# Minibinder design against a DUF6966 domain-containing protein

The target is a DUF6966 domain-containing protein from Enterobacterales.

Target sequence: MKSNIKVLLNKIIELLISCNESVWSKKLMYFREHLDSDYDHALSGIRSIFGGAGSFNDLILQNNGKMLREENNALNKLQDELYSLAKAENSTRNI

Starting binder: SDEEDDALLTPEDKRIAELYAADVRAGERGAAAIRMFKELYVDADDGWQEQFERVLRRAERLLQ

Structure prediction before any mutation:
């Protein structure tokens, strides 16, 4: 499960970097780094970025004010997968 | 203001805000509503960022 989360984070980070989204790419790199050192805390952080208006959940990829159709479609899919894994993993680890 | 947002939001924008709020009430994160917004405005040259903020503010009002 941790390795699947790392793979998703890597894919999202690569996508964000390719679109010059440095704020969110750096934040996700922070969570990736902490998956090995404090897994439950990193999971809590990952879940929290989907927490409403102005969060990662609402990020729209663009270049010079123009939405990036294919990149946004890829982001939506990866966000759904990451959110699902982070929710499922947190449920099994809350003991 | 809420009145300014309502005057500038189209019926489609308001429908997206309602979907977002309904999804959040159901314990989800509003992803379908955000995808609909992106599809609606994918060809816009400008103004979509302000419109997105208006949609999100309306959704937050519906959730209060």
């Amino acid at each position: 499960m941790k390795s699947n989360i790392k793979v998703l984070l890597n894919k999202i980070i690569e996508l964000l970097i390719s679109c010059n989204e440095s704020v969110w790419s750096k934040k996700l790199m922070y969570f990736r780094e902490h998956l090995d050192s404090d897994y439950d805390h990193a999971l809590s952080g990952i879940r929290s970025i989907f927490g409403g208006a102005g969060s990662f959940n609402d990020l729209i990829l663009q270049n010079n004010g123009k939405m990036l159709r294919e990149e946004n479609n890829a982001l939506n899919k990866l966000q759904d997968e990451l959110y699902s894994l982070a929710k499922a993993e947190n449920s099994t680890r809350n003991i | 203001s809420d009145e300014e947002d309502d005057a500038l939001l189209t019926p489609e924008d308001k429908r997206i805000a309602e979907l977002y709020a309904a999804d959040v009430r159901a314990g989800e994160r509003g992803a379908a509503a955000i995808r609909m917004f992106k599809e609606l405005y994918v060809d816009a040259d400008d103004g979509w960022q302000e419109q997105f903020e208006r949609v999100l503010r309306r959704a937050e009002r519906l959730l209060q």

All structures and binding changes described here were predicted by computation, and none was checked experimentally.

## The target's helical face and adjoining loops

Step 1 combined R29Y, A44Y and W48M, and came out far behind the starting binder in the prediction. No reliable complex was modelled. Binder R29 had hydrogen-bonded to target N57 and formed a salt bridge with D80, while binder W48 had lain against target I60, Q62 and M67. Losing either the charge or the large ring could have been costly.

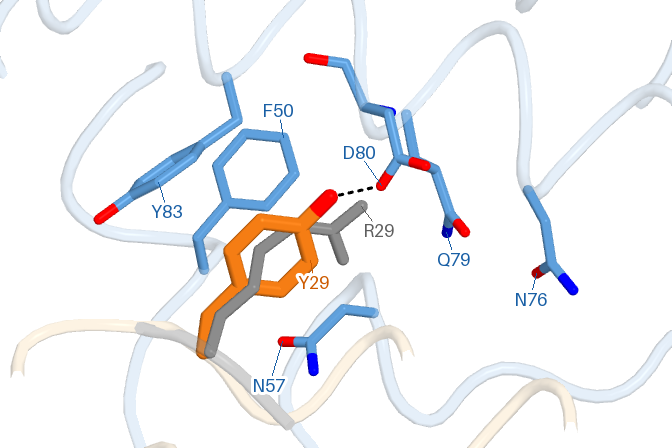
R29Y is shown near target F50, N57, D80 and Y83, with the old side chain gray, the new one orange and target residues blue. Here and below, any dashes link polar atoms that lie close in one sampled model; the text counts only contacts that most of the models share.

In step 2, E4D and E60R were predicted to be beneficial, and this variant became the current lead. Binder position 4 stayed clear of the target, R60 only grazed target A53 where glutamate had packed, and binder I34 lost its contacts with target N57 and D58. These changes did not explain the gain.

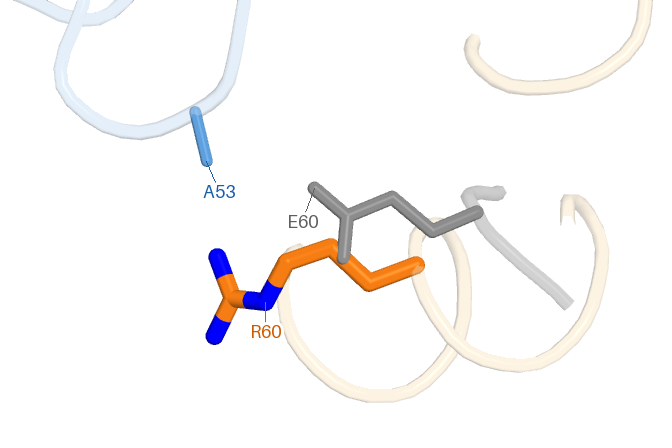
E60R is shown beside target A53.

With G27I, E39D and F52V in step 3, computed binding went down sharply, and no dependable pose emerged. Binder G27 and E39 had been peripheral, but F52 in helix 4 had packed against target D58 and I60. Valine may have been too short to cover that surface.

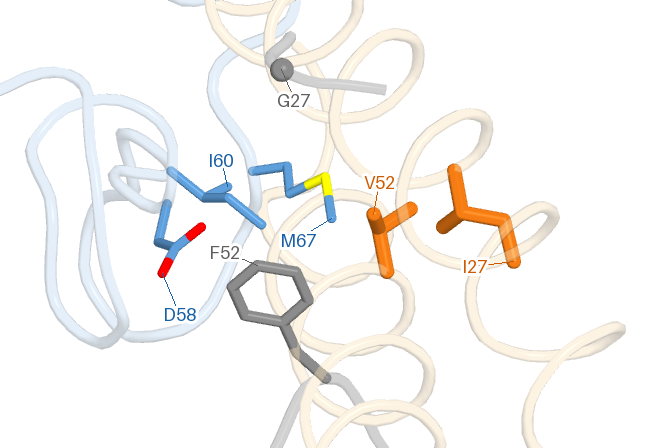
F52V and G27I are laid onto the earlier design's pose, with target D58, I60 and M67.

Step 4, D23E with A31I, was predicted to bind much worse. Binder position 23 made no lasting target contact either way. The larger I31 reached target N57, while binder R35 lost target N76 and binder K38 gained target M67. Such modest shifts gave no clear reason for the drop.

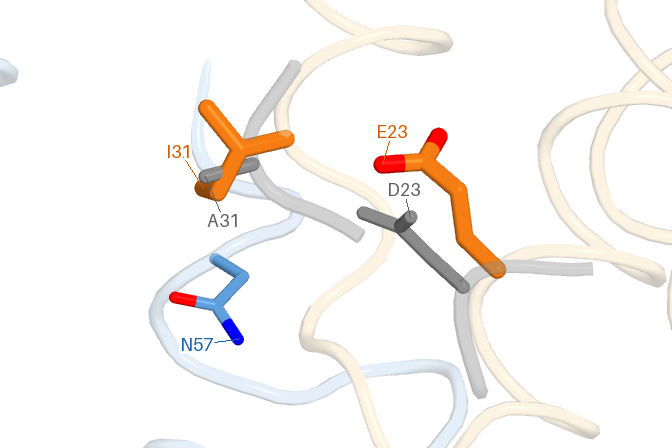
A31I and D23E are shown with target N57.

R35Y, Y41L and V42E, in step 5, were expected to reduce affinity greatly. The variant could not be placed with confidence. In helix 3, binder R35 had packed on target N76 and paired with D80, a salt bridge that tyrosine cannot make. Binder V42 had rested on target R69, and Y41 had only brushed target M67.

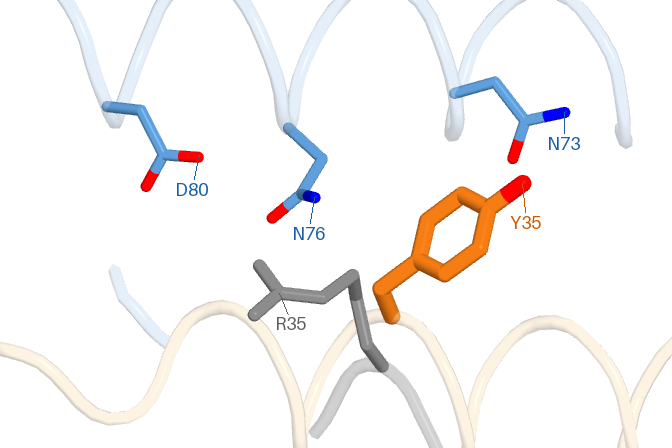
R35Y is shown near target N73, N76 and D80.

Step 6 introduced V24W, V42I and F52L, and fell far behind in the prediction. Binder W24 reached target F50, G51 and G52, and I42 added target M67. However, L52 no longer touched target D58, and binder D43 lost its polar links to target K66 and R69. The added nonpolar contact apparently did not make up for the losses.

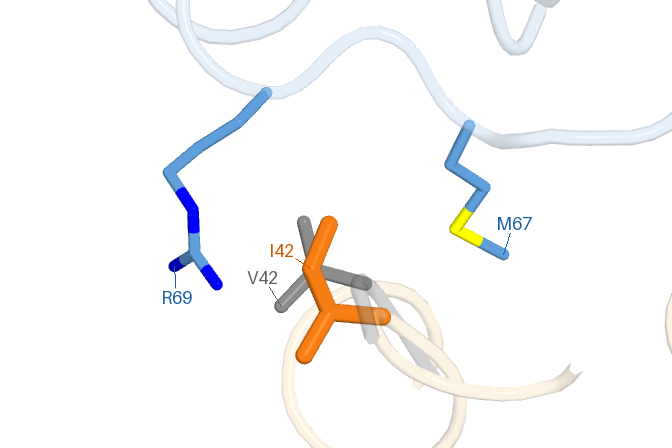
V42I is shown beside target M67 and R69.

## Around target F50, G52 and Y83

Step 7 brought together R29P, A31I and Q49R, which were expected to enhance affinity and were carried into the current lead. Binder P29 gave up arginine's polar bonds but still packed on target F50 and Y83. I31 now lay against target F50, N57, Q79 and D80, and binder I34 regained N57 and D58. Position 49 remained marginal. Since I31 had reached only N57 in step 4, the compact proline may have made room for it, though no variant isolated that effect.

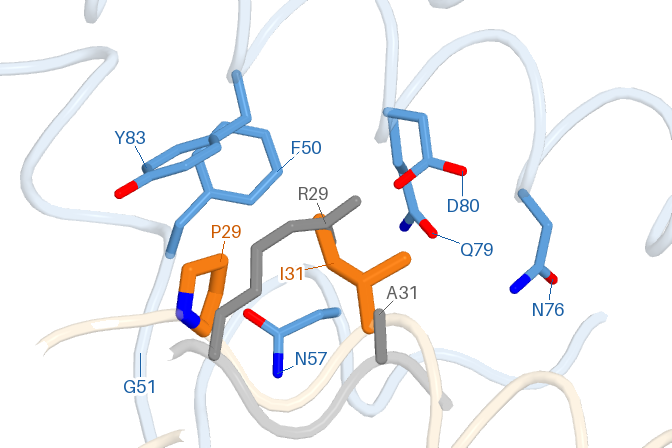
R29P and A31I are shown with target F50, N57, Q79, D80 and Y83.

Computed binding went up with V24E alone in step 8, making this the current lead. Valine in helix 2 had scarcely reached the target's G51 and G52, whereas glutamate packed on G51 and hydrogen-bonded to the G52 backbone. Glycines leave the backbone accessible, which probably suited a long hydrogen-bond acceptor. Binder Y20 also gained a hydrogen bond to target N57.

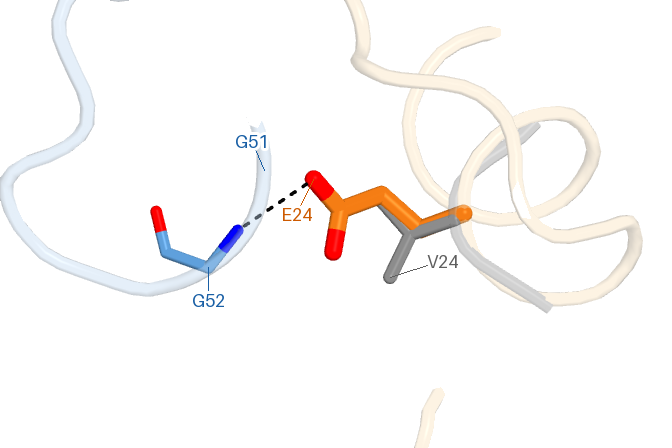
V24E is shown beside target G51 and G52.

In step 9, E24L, Y41Q and F52Y were predicted to be strongly deleterious. Binder L24 touched target G52 but could not hydrogen-bond to it, and position 41 stayed at the margin. Y52 kept target I60 and traded packing on D58 for a bond to its backbone. Binder Y20 lost its bond to target N57, so the polar gains of step 8 were gone.

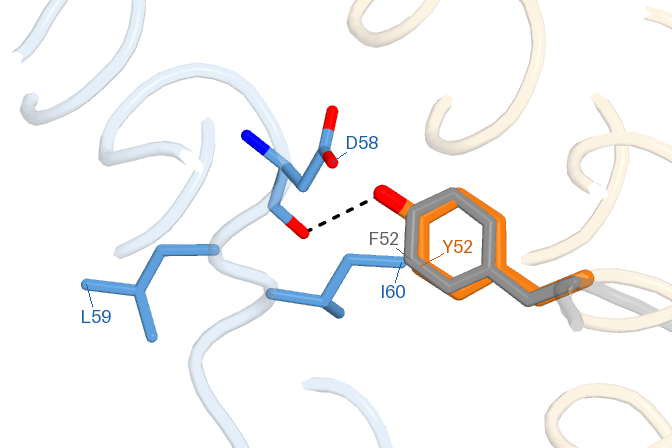
F52Y is shown near target D58, L59 and I60.

Step 10, with E28D, P29R and I31W, was predicted to bind far worse and gave no trustworthy pose. Binder E28 had hydrogen-bonded to target Y83 and paired with K87, and aspartate has less reach. Arginine and tryptophan may also have crowded the patch by target F50 that P29 and I31 had shared.

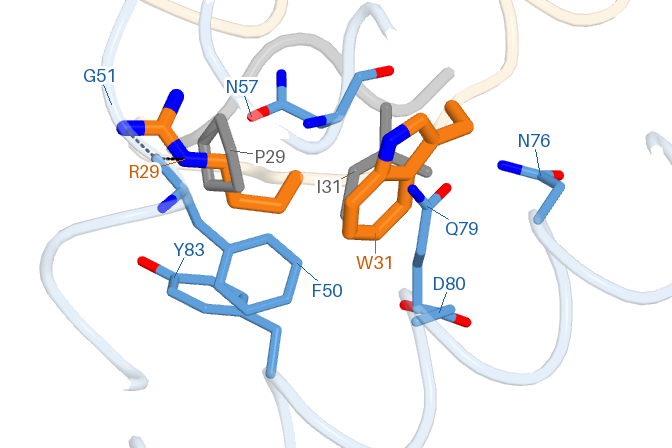
I31W and P29R are shown with target F50, N57, Q79, D80 and Y83.

## Along target N57 to I60 and across to N76

Y20L, the only substitution in step 11, sent computed binding steeply down. The binder's tyrosine had hydrogen-bonded to target N57 and D58 and packed on D58, while leucine made no stable contact. Binder E24 also lost target G51 and G52, suggesting that Y20 helped hold helix 2 against this loop.

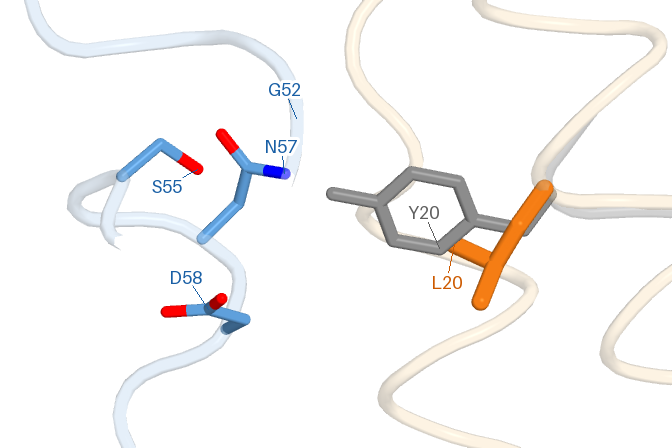
Y20L is shown near target G52, S55, N57 and D58.

Step 12 tried E28Q, I34T and F52L, and came out well behind in the prediction. Neutral Q28 lost the salt bridge to target K87 and only skimmed Y83. Binder T34 kept target D58 and added a hydrogen bond to the N57 backbone, while L52 again held I60 without D58. The new bond evidently did not offset the other changes.

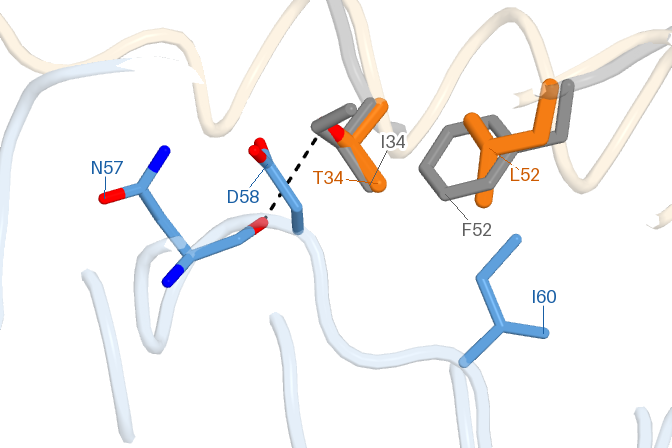
I34T and F52L are shown with target N57, D58 and I60.

In step 13, L56P alone was expected to reduce affinity markedly. Binder L56 had packed on target D58, but proline touched A53 instead. Binder Y20 and E24 lost contacts, while the loop at P29 and G30 met target G51. Proline lacks the backbone NH that a helix needs, so it may have distorted helix 4 and shifted the binder.

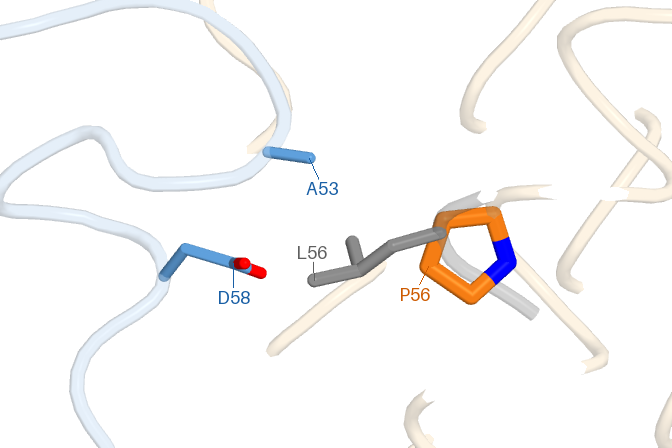
L56P is shown near target A53 and D58.

Step 14 paired E28S with K38N and was predicted to bind worse. Binder S28 no longer engaged target Y83 or K87. K38 had packed on target I60 and N72 and hydrogen-bonded to N72, N76 and the L59 backbone, whereas asparagine only packed on I60 and M67. Both new side chains were probably too short for the old polar partners.

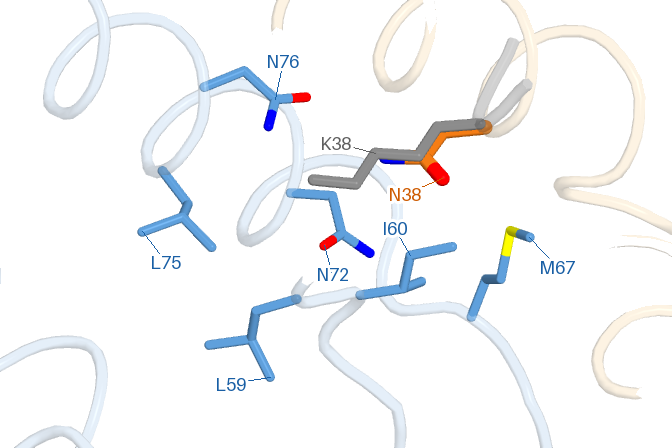
K38N is shown with target L59, I60, M67, N72 and N76.

Y20E and Y41W, in step 15, were predicted to be highly deleterious, and the binder's placement became uncertain. Glutamate removed the Y20 ring and would have brought a negative charge near target D58, a plausible source of repulsion. Binder Y41 had hardly touched target M67, so tryptophan's share was unclear.

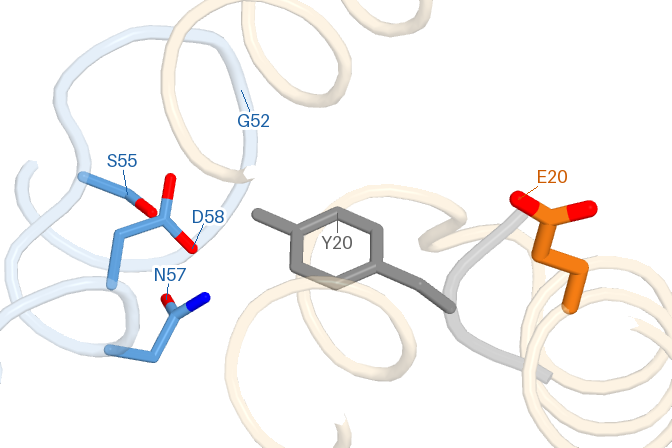
Y20E is laid onto the earlier design's pose, near target G52, S55, N57 and D58.

Computed binding dropped heavily with I31S and F52K in step 16. Binder S31 hydrogen-bonded to target N57 but gave up isoleucine's broad packing. K52 still packed on target D58 and I60 and added a bond to the D58 backbone. The lost bulk at position 31, or a charge beside nonpolar I60, may have outweighed these bonds.

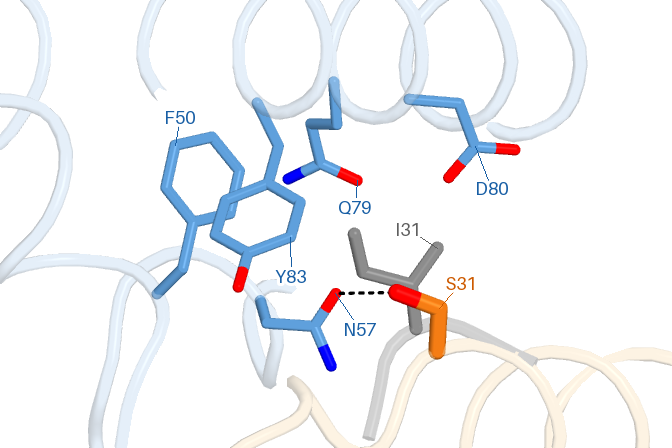
I31S is shown with target F50, N57, Q79, D80 and Y83.

Step 17, with E24R, E28Y and K38W, came out behind in the prediction. Binder R24 lost the bond to target G52, and Y28 lost the salt bridge to target K87. W38 spread across target I60, R69, N72 and N73 and kept a bond to N76, but not those to L59 and N72. Wider packing seemingly did not replace the polar contacts.

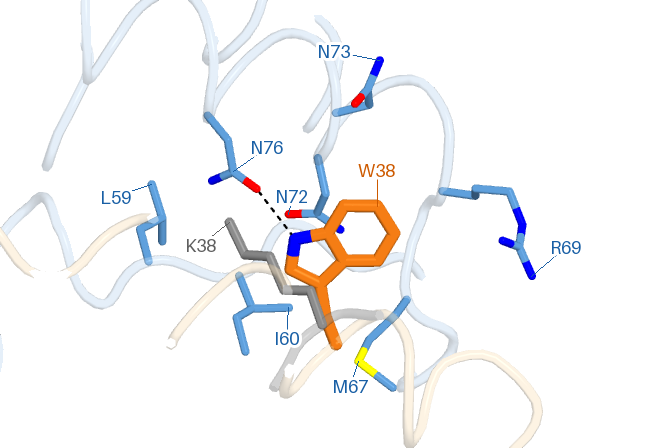
K38W is shown with target L59, I60, R69, N72, N73 and N76.

In step 18, I34L and F52L were predicted to bind much worse, with no credible pose. Both original binder residues had packed on target D58, and F52 on I60 as well. The replacements were still hydrophobic, which suggested that shape mattered here too.

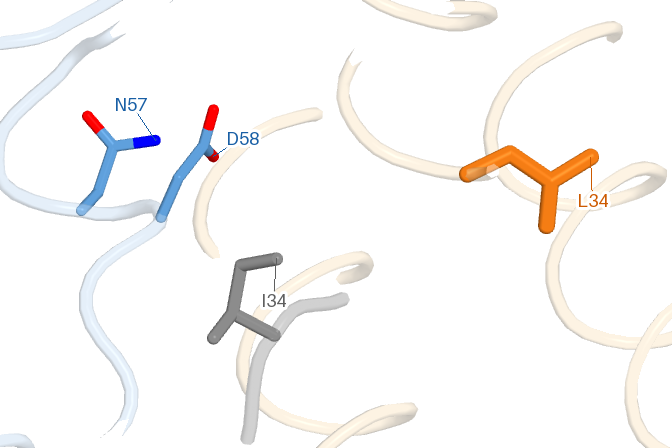
I34L is laid onto the earlier design's pose, beside target N57 and D58.

## The complete interface

The best design was the one from step 8, carrying E4D, V24E, R29P, A31I, Q49R and E60R. It came out far ahead of the start in the prediction, with a confidently modelled interface.

Final binder: SDEDDDALLTPEDKRIAELYAADERAGEPGIAAIRMFKELYVDADDGWREQFERVLRRARRLLQ

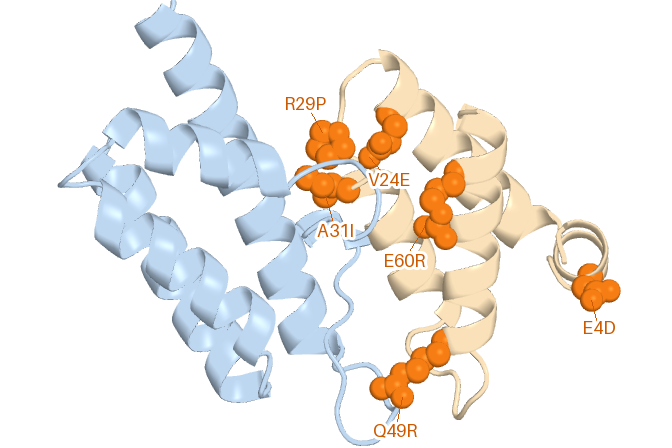
The whole final complex is shown with the target pale blue, the binder pale orange and the side chains that differ from the start as orange spheres.

## What the target wants from a binder

Single substitutions gave the clearest evidence. The predictions favor tyrosine at binder position 20 to engage target N57 and D58, glutamate at 24 for the G52 backbone, and leucine over proline at 56, beside D58.

The other preferences are less certain, because they rest on combined substitutions and modelled contacts. The predictions favor compact nonpolar residues, binder P29 and I31, at the target's F50 and Y83 patch. Along target D58, I60 and M67 they favor the hydrophobic surface of binder I34, F37, W48 and F52, although F37 was never varied. Long charged side chains appear to suit the polar sites, with binder E28 at target Y83 and K87, and binder R35 and K38 around target N76.

The predictions argue against proline within helix 4, against shortening or neutralizing those charged residues, and against replacing F52, since every variant that did so fell far behind. Extra bulk or a new hydrogen bond was no assurance of better predicted binding when established contacts were lost along the way.